Substitutions in a nanobody designed against a RelE/ParE family toxin

The target is a type II toxin-antitoxin system RelE/ParE family toxin from Alphaproteobacteria.

Target sequence: MRRLIWSTDAIDDLGAIRSWIAETHPQAASRVATALVDAANSLVAFPNRGRPVRSGVRELTTVRPYVIRYVVLSDEVRIAFIRHTARRPES

Starting nanobody, numbered sequentially along the chain: QVQLVESGGGLVQAGGSLRLSCTASGYTFGIVLMAWYRQAPGKERELVAAIVISGIGNYADSVKGRFTISRDNTKNTVSLQMDSLKPEDTAVYYCNAMQQLSLSSPNRDFWGQGTQVTVSS

Predicted complex (target, then binder):
């Protein structure tokens, strides 16, 4: 079993995303936040789902338009931050 | 504090199907991921499939297209439909549940006792 660790930055990012959407679309805000947490939870079982960025660092893009940046270590997965998909996705 | 009970294992011929079921009981709040693992004799235990609260499933490459994971959140039940079974699918299958009560809290794992699946050629 891998540990799942949310950085303080990632927790803050999730809250900011939820608050921003909730100003106009409160039900969508809840759905997006839940989807992001679900996506992160899946990485405990399938840590290689995201594309590699650099050694040990990966990005998961299954909850558009957001990118979850995470680090895979031997006994844990760390959620580093969540960002809105860049206008230029990595190639 | 979470108990997992599997059912549905047995003997089946190659090409056949089985459906495994696992129900979580006890303090089930915060179960955010349920999974099936398997262990064949002399091999390390391996992940087969996992499913998140929203019902999105993910699979090991060796079972994609043949196995389907599903869950019923109201009953805390996870199922694994196994089709087109092969002798190499023979293993003890274990139910697993991951509980996380908050994002800043450590996650905990719970395991069932396992159910034998035997696929004869």
């Amino acid at each position: 079993m891998r540990r799942l660790i949310w950085s303080t930055d990632a927790i803050d990012d999730l809250g900011a995303i939820r608050s921003w959407i909730a100003e106009t679309h409160p039900q969508a805000a809840s759905r997006v936040a839940t989807a992001l947490v679900d996506a992160a939870n899946s990485l405990v079982a399938f840590p290689n789902r995201g594309r590699p960025v650099r050694s040990g660092v990966r990005e998961l893009t299954t909850v558009r338009p957001y990118v979850i940046r995470y680090v895979v270590l031997s006994d844990e997965v760390r959620i580093a931050f969540i960002r809105h998909t860049a206008r230029r996705p990595e190639s | 504090q979470v108990q997992l009970v599997e059912s549905g294992g047995g003997l089946v011929q190659a090409g056949g199907s089985l459906r495994l079921s696992c129900t979580a009981s006890g303090y089930t709040f915060g179960i955010v991921l349920m999974a099936w693992y398997r262990q064949a004799p002399g091999k390390e235990r391996e992940l087969v499939a996992a499913i998140v609260i929203s019902g999105i499933g993910n699979y090991a490459d060796s079972v994609k297209g043949r196995f389907t994971i599903s869950r019923d959140n109201t009953k805390n039940t996870v199922s694994l439909q196994m089709d087109s079974l092969k002798p190499e699918d023979t293993a003890v299958y274990y139910c697993n549940a991951m509980q996380q009560l908050s994002l800043s809290s450590p996650n905990r794992d719970f395991w069932g006792q396992g159910t034998q699946v035997t696929v004869s050629s």

All structures and binding outcomes described here are computed, not measured.

Round 1. V32T+I53R changes the binder's CDR1 and CDR2, where V32 rests against target N41 and I53 grazes target D38. Carrying both substitutions, the binder is predicted to attach more firmly, and this becomes the working design. The contacts are essentially unchanged. A hydroxyl near N41 or a positive charge near D38 may suit this polar helix face, but neither substitution can be credited alone.

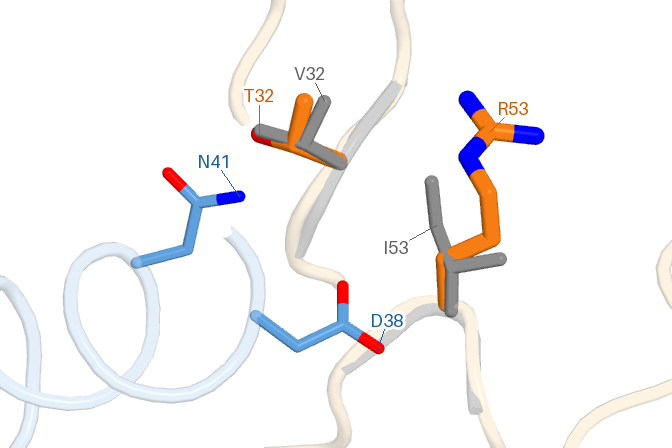
V32T+I53R beside target D38 and N41, with old side chains in gray, new ones in orange and target residues in blue. Here and below, any dashes link polar atoms that lie close in one sampled model; a bond that most other predictions lack is treated as absent in the text.

Round 2. L33I alters a CDR1 leucine that contacts target M1. The predicted verdict is worsened binding, so L33 stays. I33 still meets M1, while binder N96 and D109 gain contacts with that residue. These contacts do not explain the decline, although branching next to the backbone may fit poorly here.

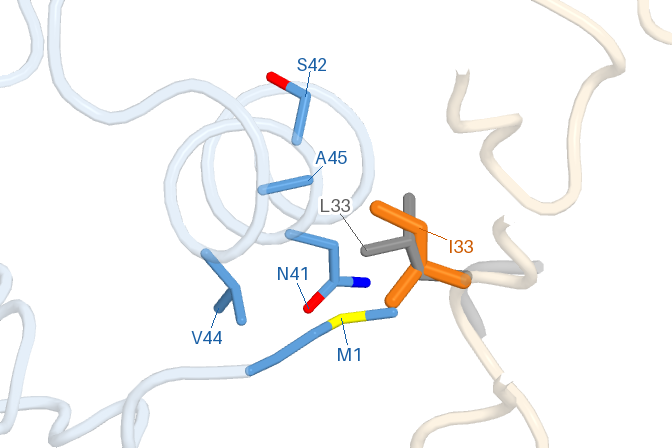
L33I with target M1, N41, S42, V44 and A45.

Round 3. T32A+Y59P replaces the CDR1 threonine lying against target N41 and a CDR2 tyrosine at the edge of target F46. Applied to the working design, the pair strongly disfavors predicted binding and is dropped. A32 hardly reaches N41, the binder shifts on the target, and its N58 loses target R49. Alanine may leave a gap, or proline may distort the backbone next to N58; the two effects are not separated.

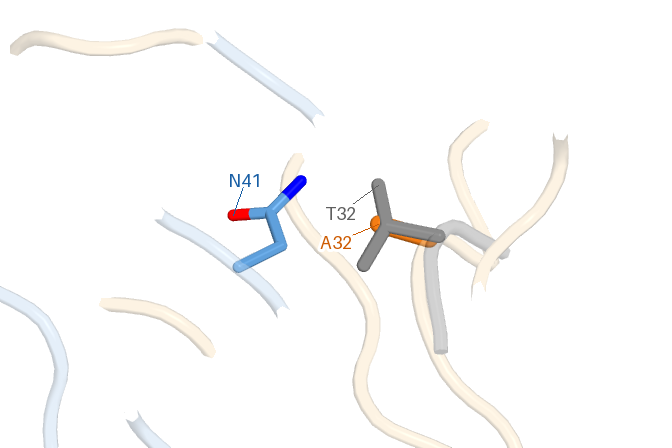
T32A beside target N41.

Round 4. L103W enlarges a CDR3 residue that sits against target W6, I11 and V37, a hydrophobic patch formed by a strand and helices. Compared with the working design, it is predicted to reduce affinity sharply, and L103 is retained. W103 keeps those partners and also reaches target L14. The likely problem is fit, since the rigid indole may be too bulky for the site.

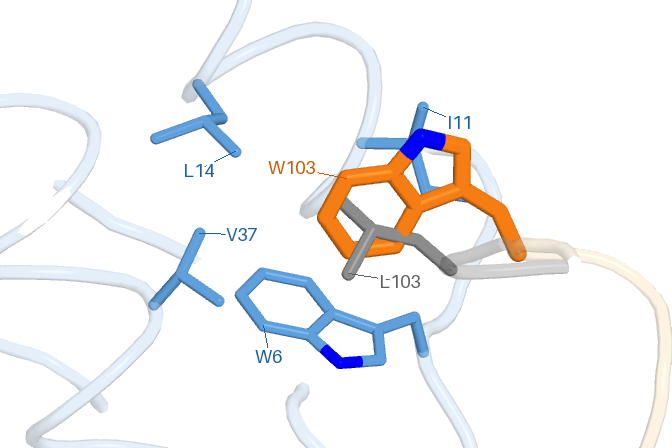
L103W among target W6, I11, L14 and V37.

Round 5. D109V removes the charge from a CDR3 residue touching target M1. With this substitution, the binder is expected to attach about as firmly as before, and the working design is unchanged. V109 also touches M1. The carboxylate therefore seems dispensable, while a small hydrophobic group offers no evident advantage.

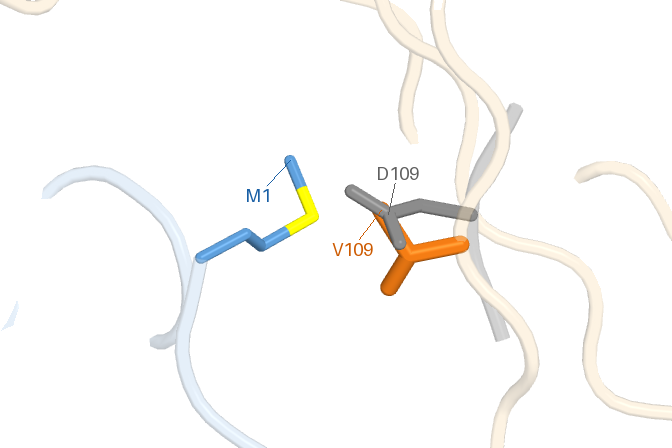
D109V beside target M1.

Round 6. S54Y+N58A changes two CDR2 residues: S54 hydrogen-bonds to target D38 through its backbone and side chain, and N58 contacts target F46 and R49. Modelled binding worsens, and the pair is discarded. Y54 keeps the backbone bond and reaches target T34, but the side-chain bond is gone, and A58 no longer reaches R49. Either loss could outweigh the additions, which include a contact between binder L33 and target V44.

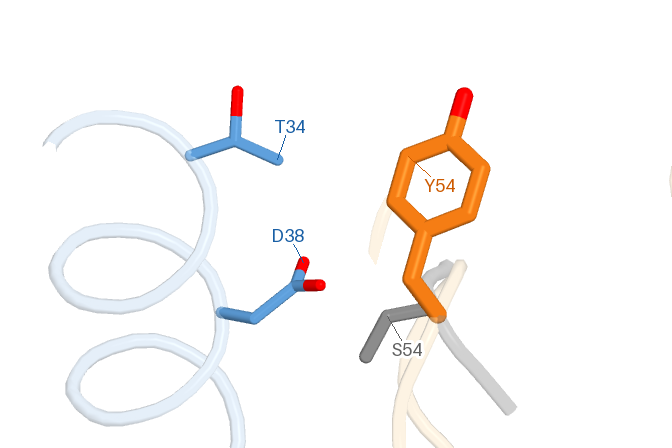
S54Y with target T34 and D38.

Round 7. A50Y places a large ring in CDR2, where alanine lies against target F46. In the working design, it strongly disfavors computed binding, so A50 remains. Y50 touches target S42, A45 and F46, but binder N58 loses target R49. The ring probably crowds a closely fitted region and disturbs the neighboring contact.

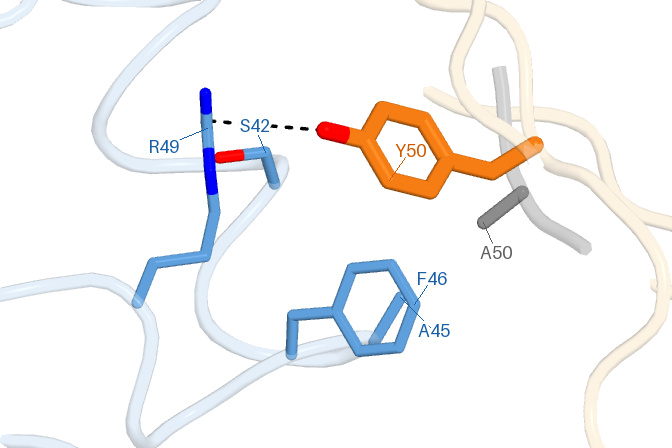
A50Y with target S42, A45, F46 and R49.

Round 8. P106R replaces a CDR3 proline that has no consistent contact with the target. It is predicted to roughly preserve affinity and is not adopted. R106 lies against target R3, bringing like charges together. Repulsion may cancel whatever the added contact provides.

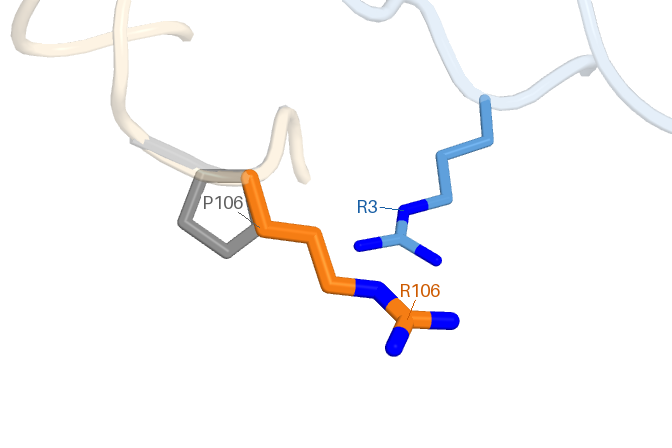
P106R beside target R3.

Round 9. N58M exchanges the CDR2 amide next to target F46 and R49 for a longer, nonpolar side chain. Carrying N58M, the binder is predicted to hold the target more firmly, and the substitution joins the working design. M58 retains both loop residues and extends to target S42. Flexible methionine plausibly fits along the phenyl ring and the aliphatic part of the arginine better than asparagine does.

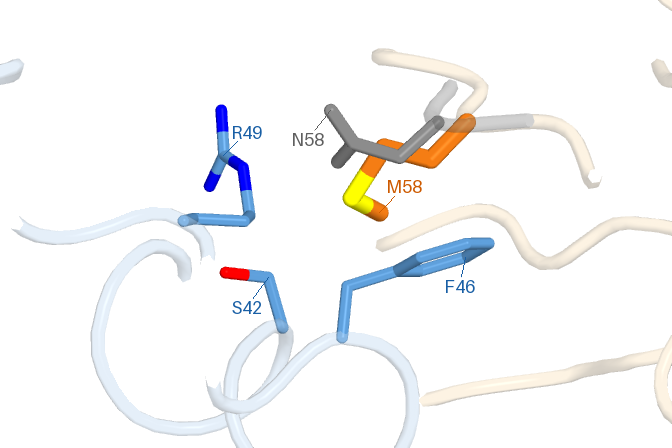
N58M with target S42, F46 and R49.

Round 10. N96T alters a CDR3 residue that only brushes target M1. Predicted binding is steady, and N96 is kept. T96 is equally peripheral, although binder Y37 now contacts M1 and binder D109 hydrogen-bonds to its backbone. These adjustments at the target's N-terminus appear to add little.

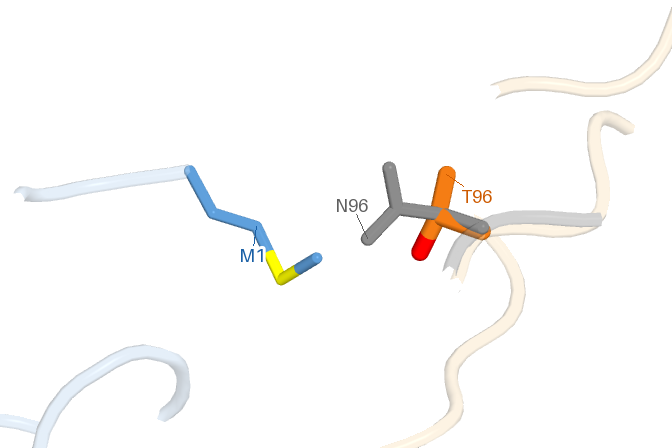
N96T beside target M1.

Round 11. L33I+L103I converts two binder leucines to their isomer. L33 lightly touches target M1, N41, S42, V44 and A45, and L103 sits against target W6, I11 and V37. The pair disfavors modelled binding and is set aside. I33 leans on M1, while I103 keeps the partners of leucine. Because L33I alone was unfavorable in round 2, it is the likelier cause.

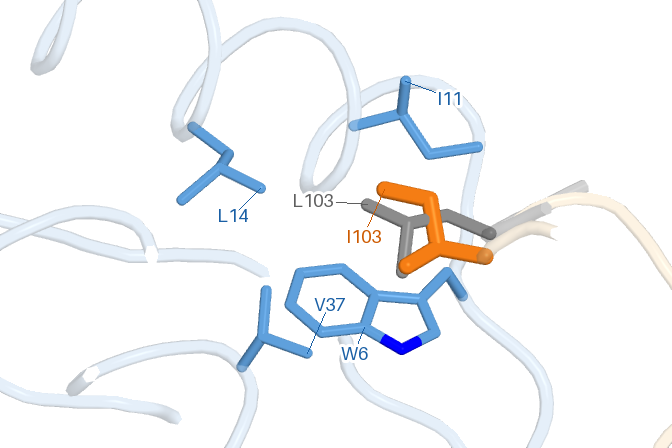
L103I among target W6, I11, L14 and V37.

Round 12. D109Y puts an aromatic residue at the CDR3 position touching target M1. Relative to the working design, it is predicted to enhance affinity, and it is carried forward. Y109 lies against target M1 and R2 and hydrogen-bonds to the R2 backbone, while binder framework residues Y37 and W111 also meet M1. Tyrosine seems to supply reach and a polar tip that valine lacked, helping to enclose the target's N-terminus.

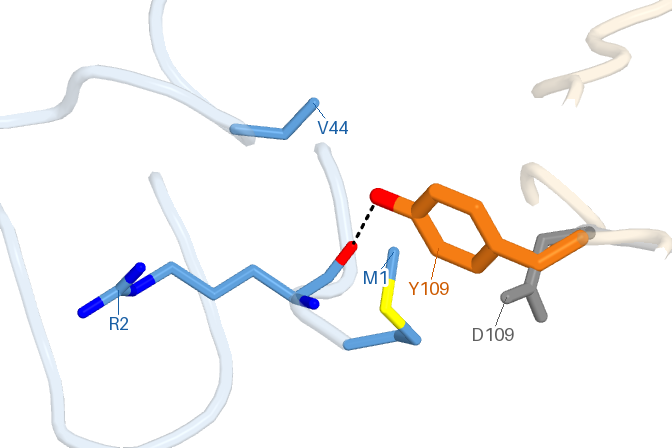
D109Y with target M1, R2 and V44.

Round 13. L33V+L103R shortens the CDR1 leucine skimming target N41, S42, V44 and A45, and adds a charge to the CDR3 position facing target W6, I11 and V37. The binder is expected to attach much less firmly, so both leucines stay. V33 contacts N41, and R103 trades V37 for target L14. Placing a charge in a hydrophobic patch is probably costly, but valine, branched like the unfavorable I33, may contribute.

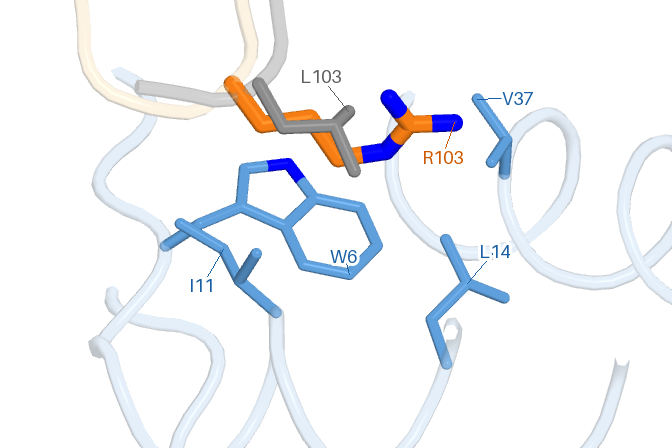
L103R among target W6, I11, L14 and V37.

Round 14. L103F substitutes a phenyl ring for the CDR3 leucine against target W6, I11 and V37. The computed verdict is steady binding, and the working design keeps leucine. F103 adds target L14, and binder Q100 gains a hydrogen bond to the backbone of target L4. Tryptophan reached the same residues and fared far worse, which suggests that size and shape matter more here than touching L14.

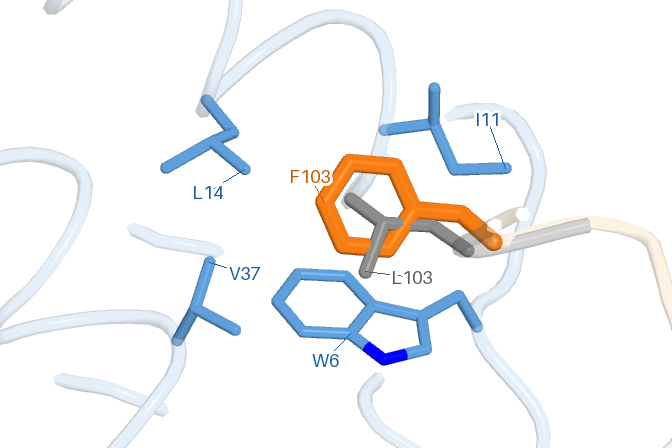
L103F among target W6, I11, L14 and V37.

Round 15. N107D changes a CDR3 asparagine that hydrogen-bonds to the backbone of target R2 and L4 and lies along R3 and L4. Applied to the working design, it disfavors predicted binding and is not kept. D107 loses these bonds and only grazes L4. Elsewhere, binder T32, Y37 and M98 lose contacts as L33 and Q100 gain some. Aspartate lacks the amide's hydrogen-bond donor, which probably matters more than a charge complementing the nearby arginines.

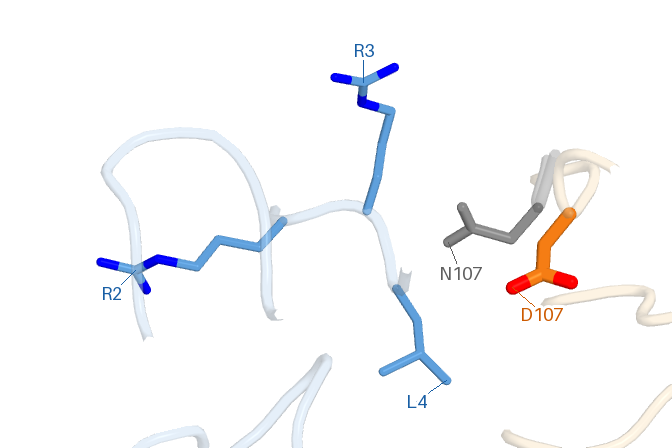
N107D with target R2, R3 and L4.

Round 16. S54T adds a methyl group to the CDR2 serine that hydrogen-bonds to target D38. It is predicted to preserve affinity, and S54 remains. T54 keeps both the backbone and side-chain bonds and rests against D38. The shared hydroxyl appears to be the useful feature, with little gained from the methyl.

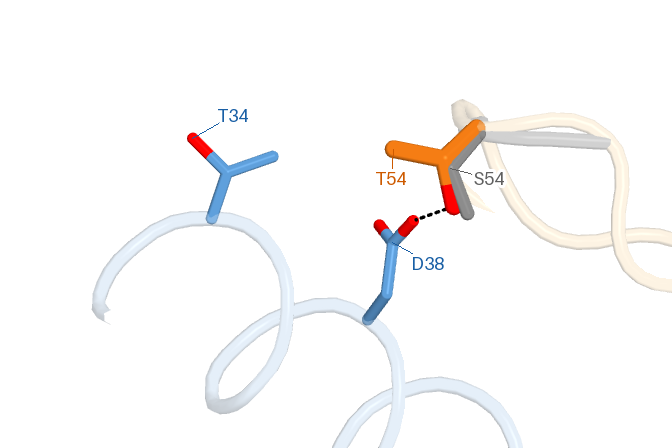
S54T with target T34 and D38.

Round 17. Y109T shrinks the CDR3 tyrosine that covers target M1 and R2 and bonds to the R2 backbone. Carrying Y109T, the binder is predicted to attach less firmly, so Y109 is retained. T109 touches only M1, binder N107 loses its bond to R2, and binder W111 loses M1. A hydroxyl on a short side chain apparently cannot replace tyrosine, which may also steady its neighbors.

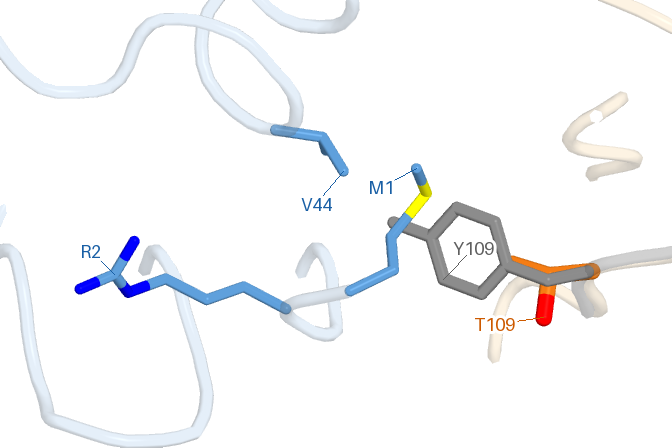
Y109T with target M1, R2 and V44.

Round 18. R53K+L103I alters the CDR2 arginine grazing target D38 and the CDR3 leucine against target W6, I11 and V37. Modelled binding holds steady, and neither substitution is adopted. K53 remains positive and peripheral, and I103 keeps the same hydrophobic partners. Both seem tolerated, consistent with L33I causing the decline in round 11.

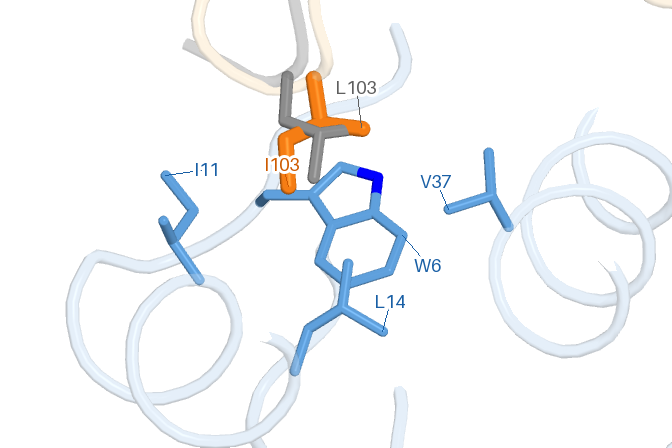
L103I, paired here with R53K, among target W6, I11, L14 and V37.

The best design carries V32T+I53R+N58M+D109Y. It is predicted to bind far better than the starting nanobody, and its interface is modelled with confidence.

Final sequence: QVQLVESGGGLVQAGGSLRLSCTASGYTFGITLMAWYRQAPGKERELVAAIVRSGIGMYADSVKGRFTISRDNTKNTVSLQMDSLKPEDTAVYYCNAMQQLSLSSPNRYFWGQGTQVTVSS

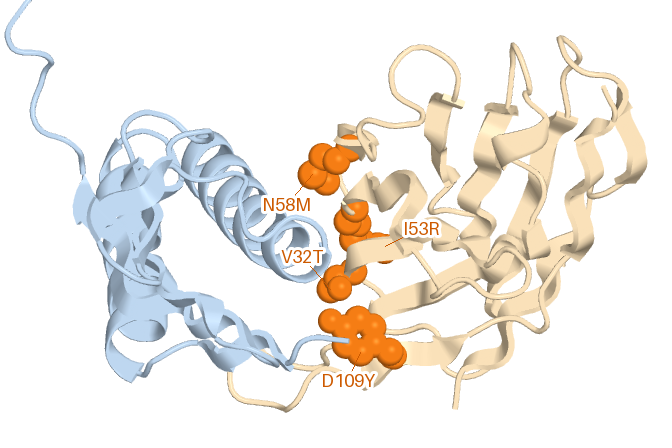
The final complex, with the target in pale blue, the binder in pale orange and side chains that differ from the start as orange spheres.

At the target's N-terminus, the predictions favor a binder with tyrosine at 109, which covers M1 alongside binder Y37 and W111, and asparagine at 107, which bonds to the backbone of R2 and L4. The target patch of W6, I11 and V37 suits a medium-sized hydrophobic residue at binder position 103: leucine, phenylalanine or probably isoleucine. Around target F46 and R49, methionine is favored at binder position 58, with alanine left at 50.

Along the target helix, D38 suits serine or threonine at binder position 54. Binder T32 and R53 are favored as a pair near target N41 and D38, and leucine is preferred at 33. Binder L47, V52 and M98 also contact this face, but were never varied.

The predictions argue against tryptophan and probably arginine at binder position 103, tyrosine at 50, isoleucine at 33, aspartate at 107 and short side chains at 109, as well as the pairs T32A+Y59P and S54Y+N58A. Overall, they favor side chains that fit the available space and preserve hydrogen bonds over those that merely touch more of the target.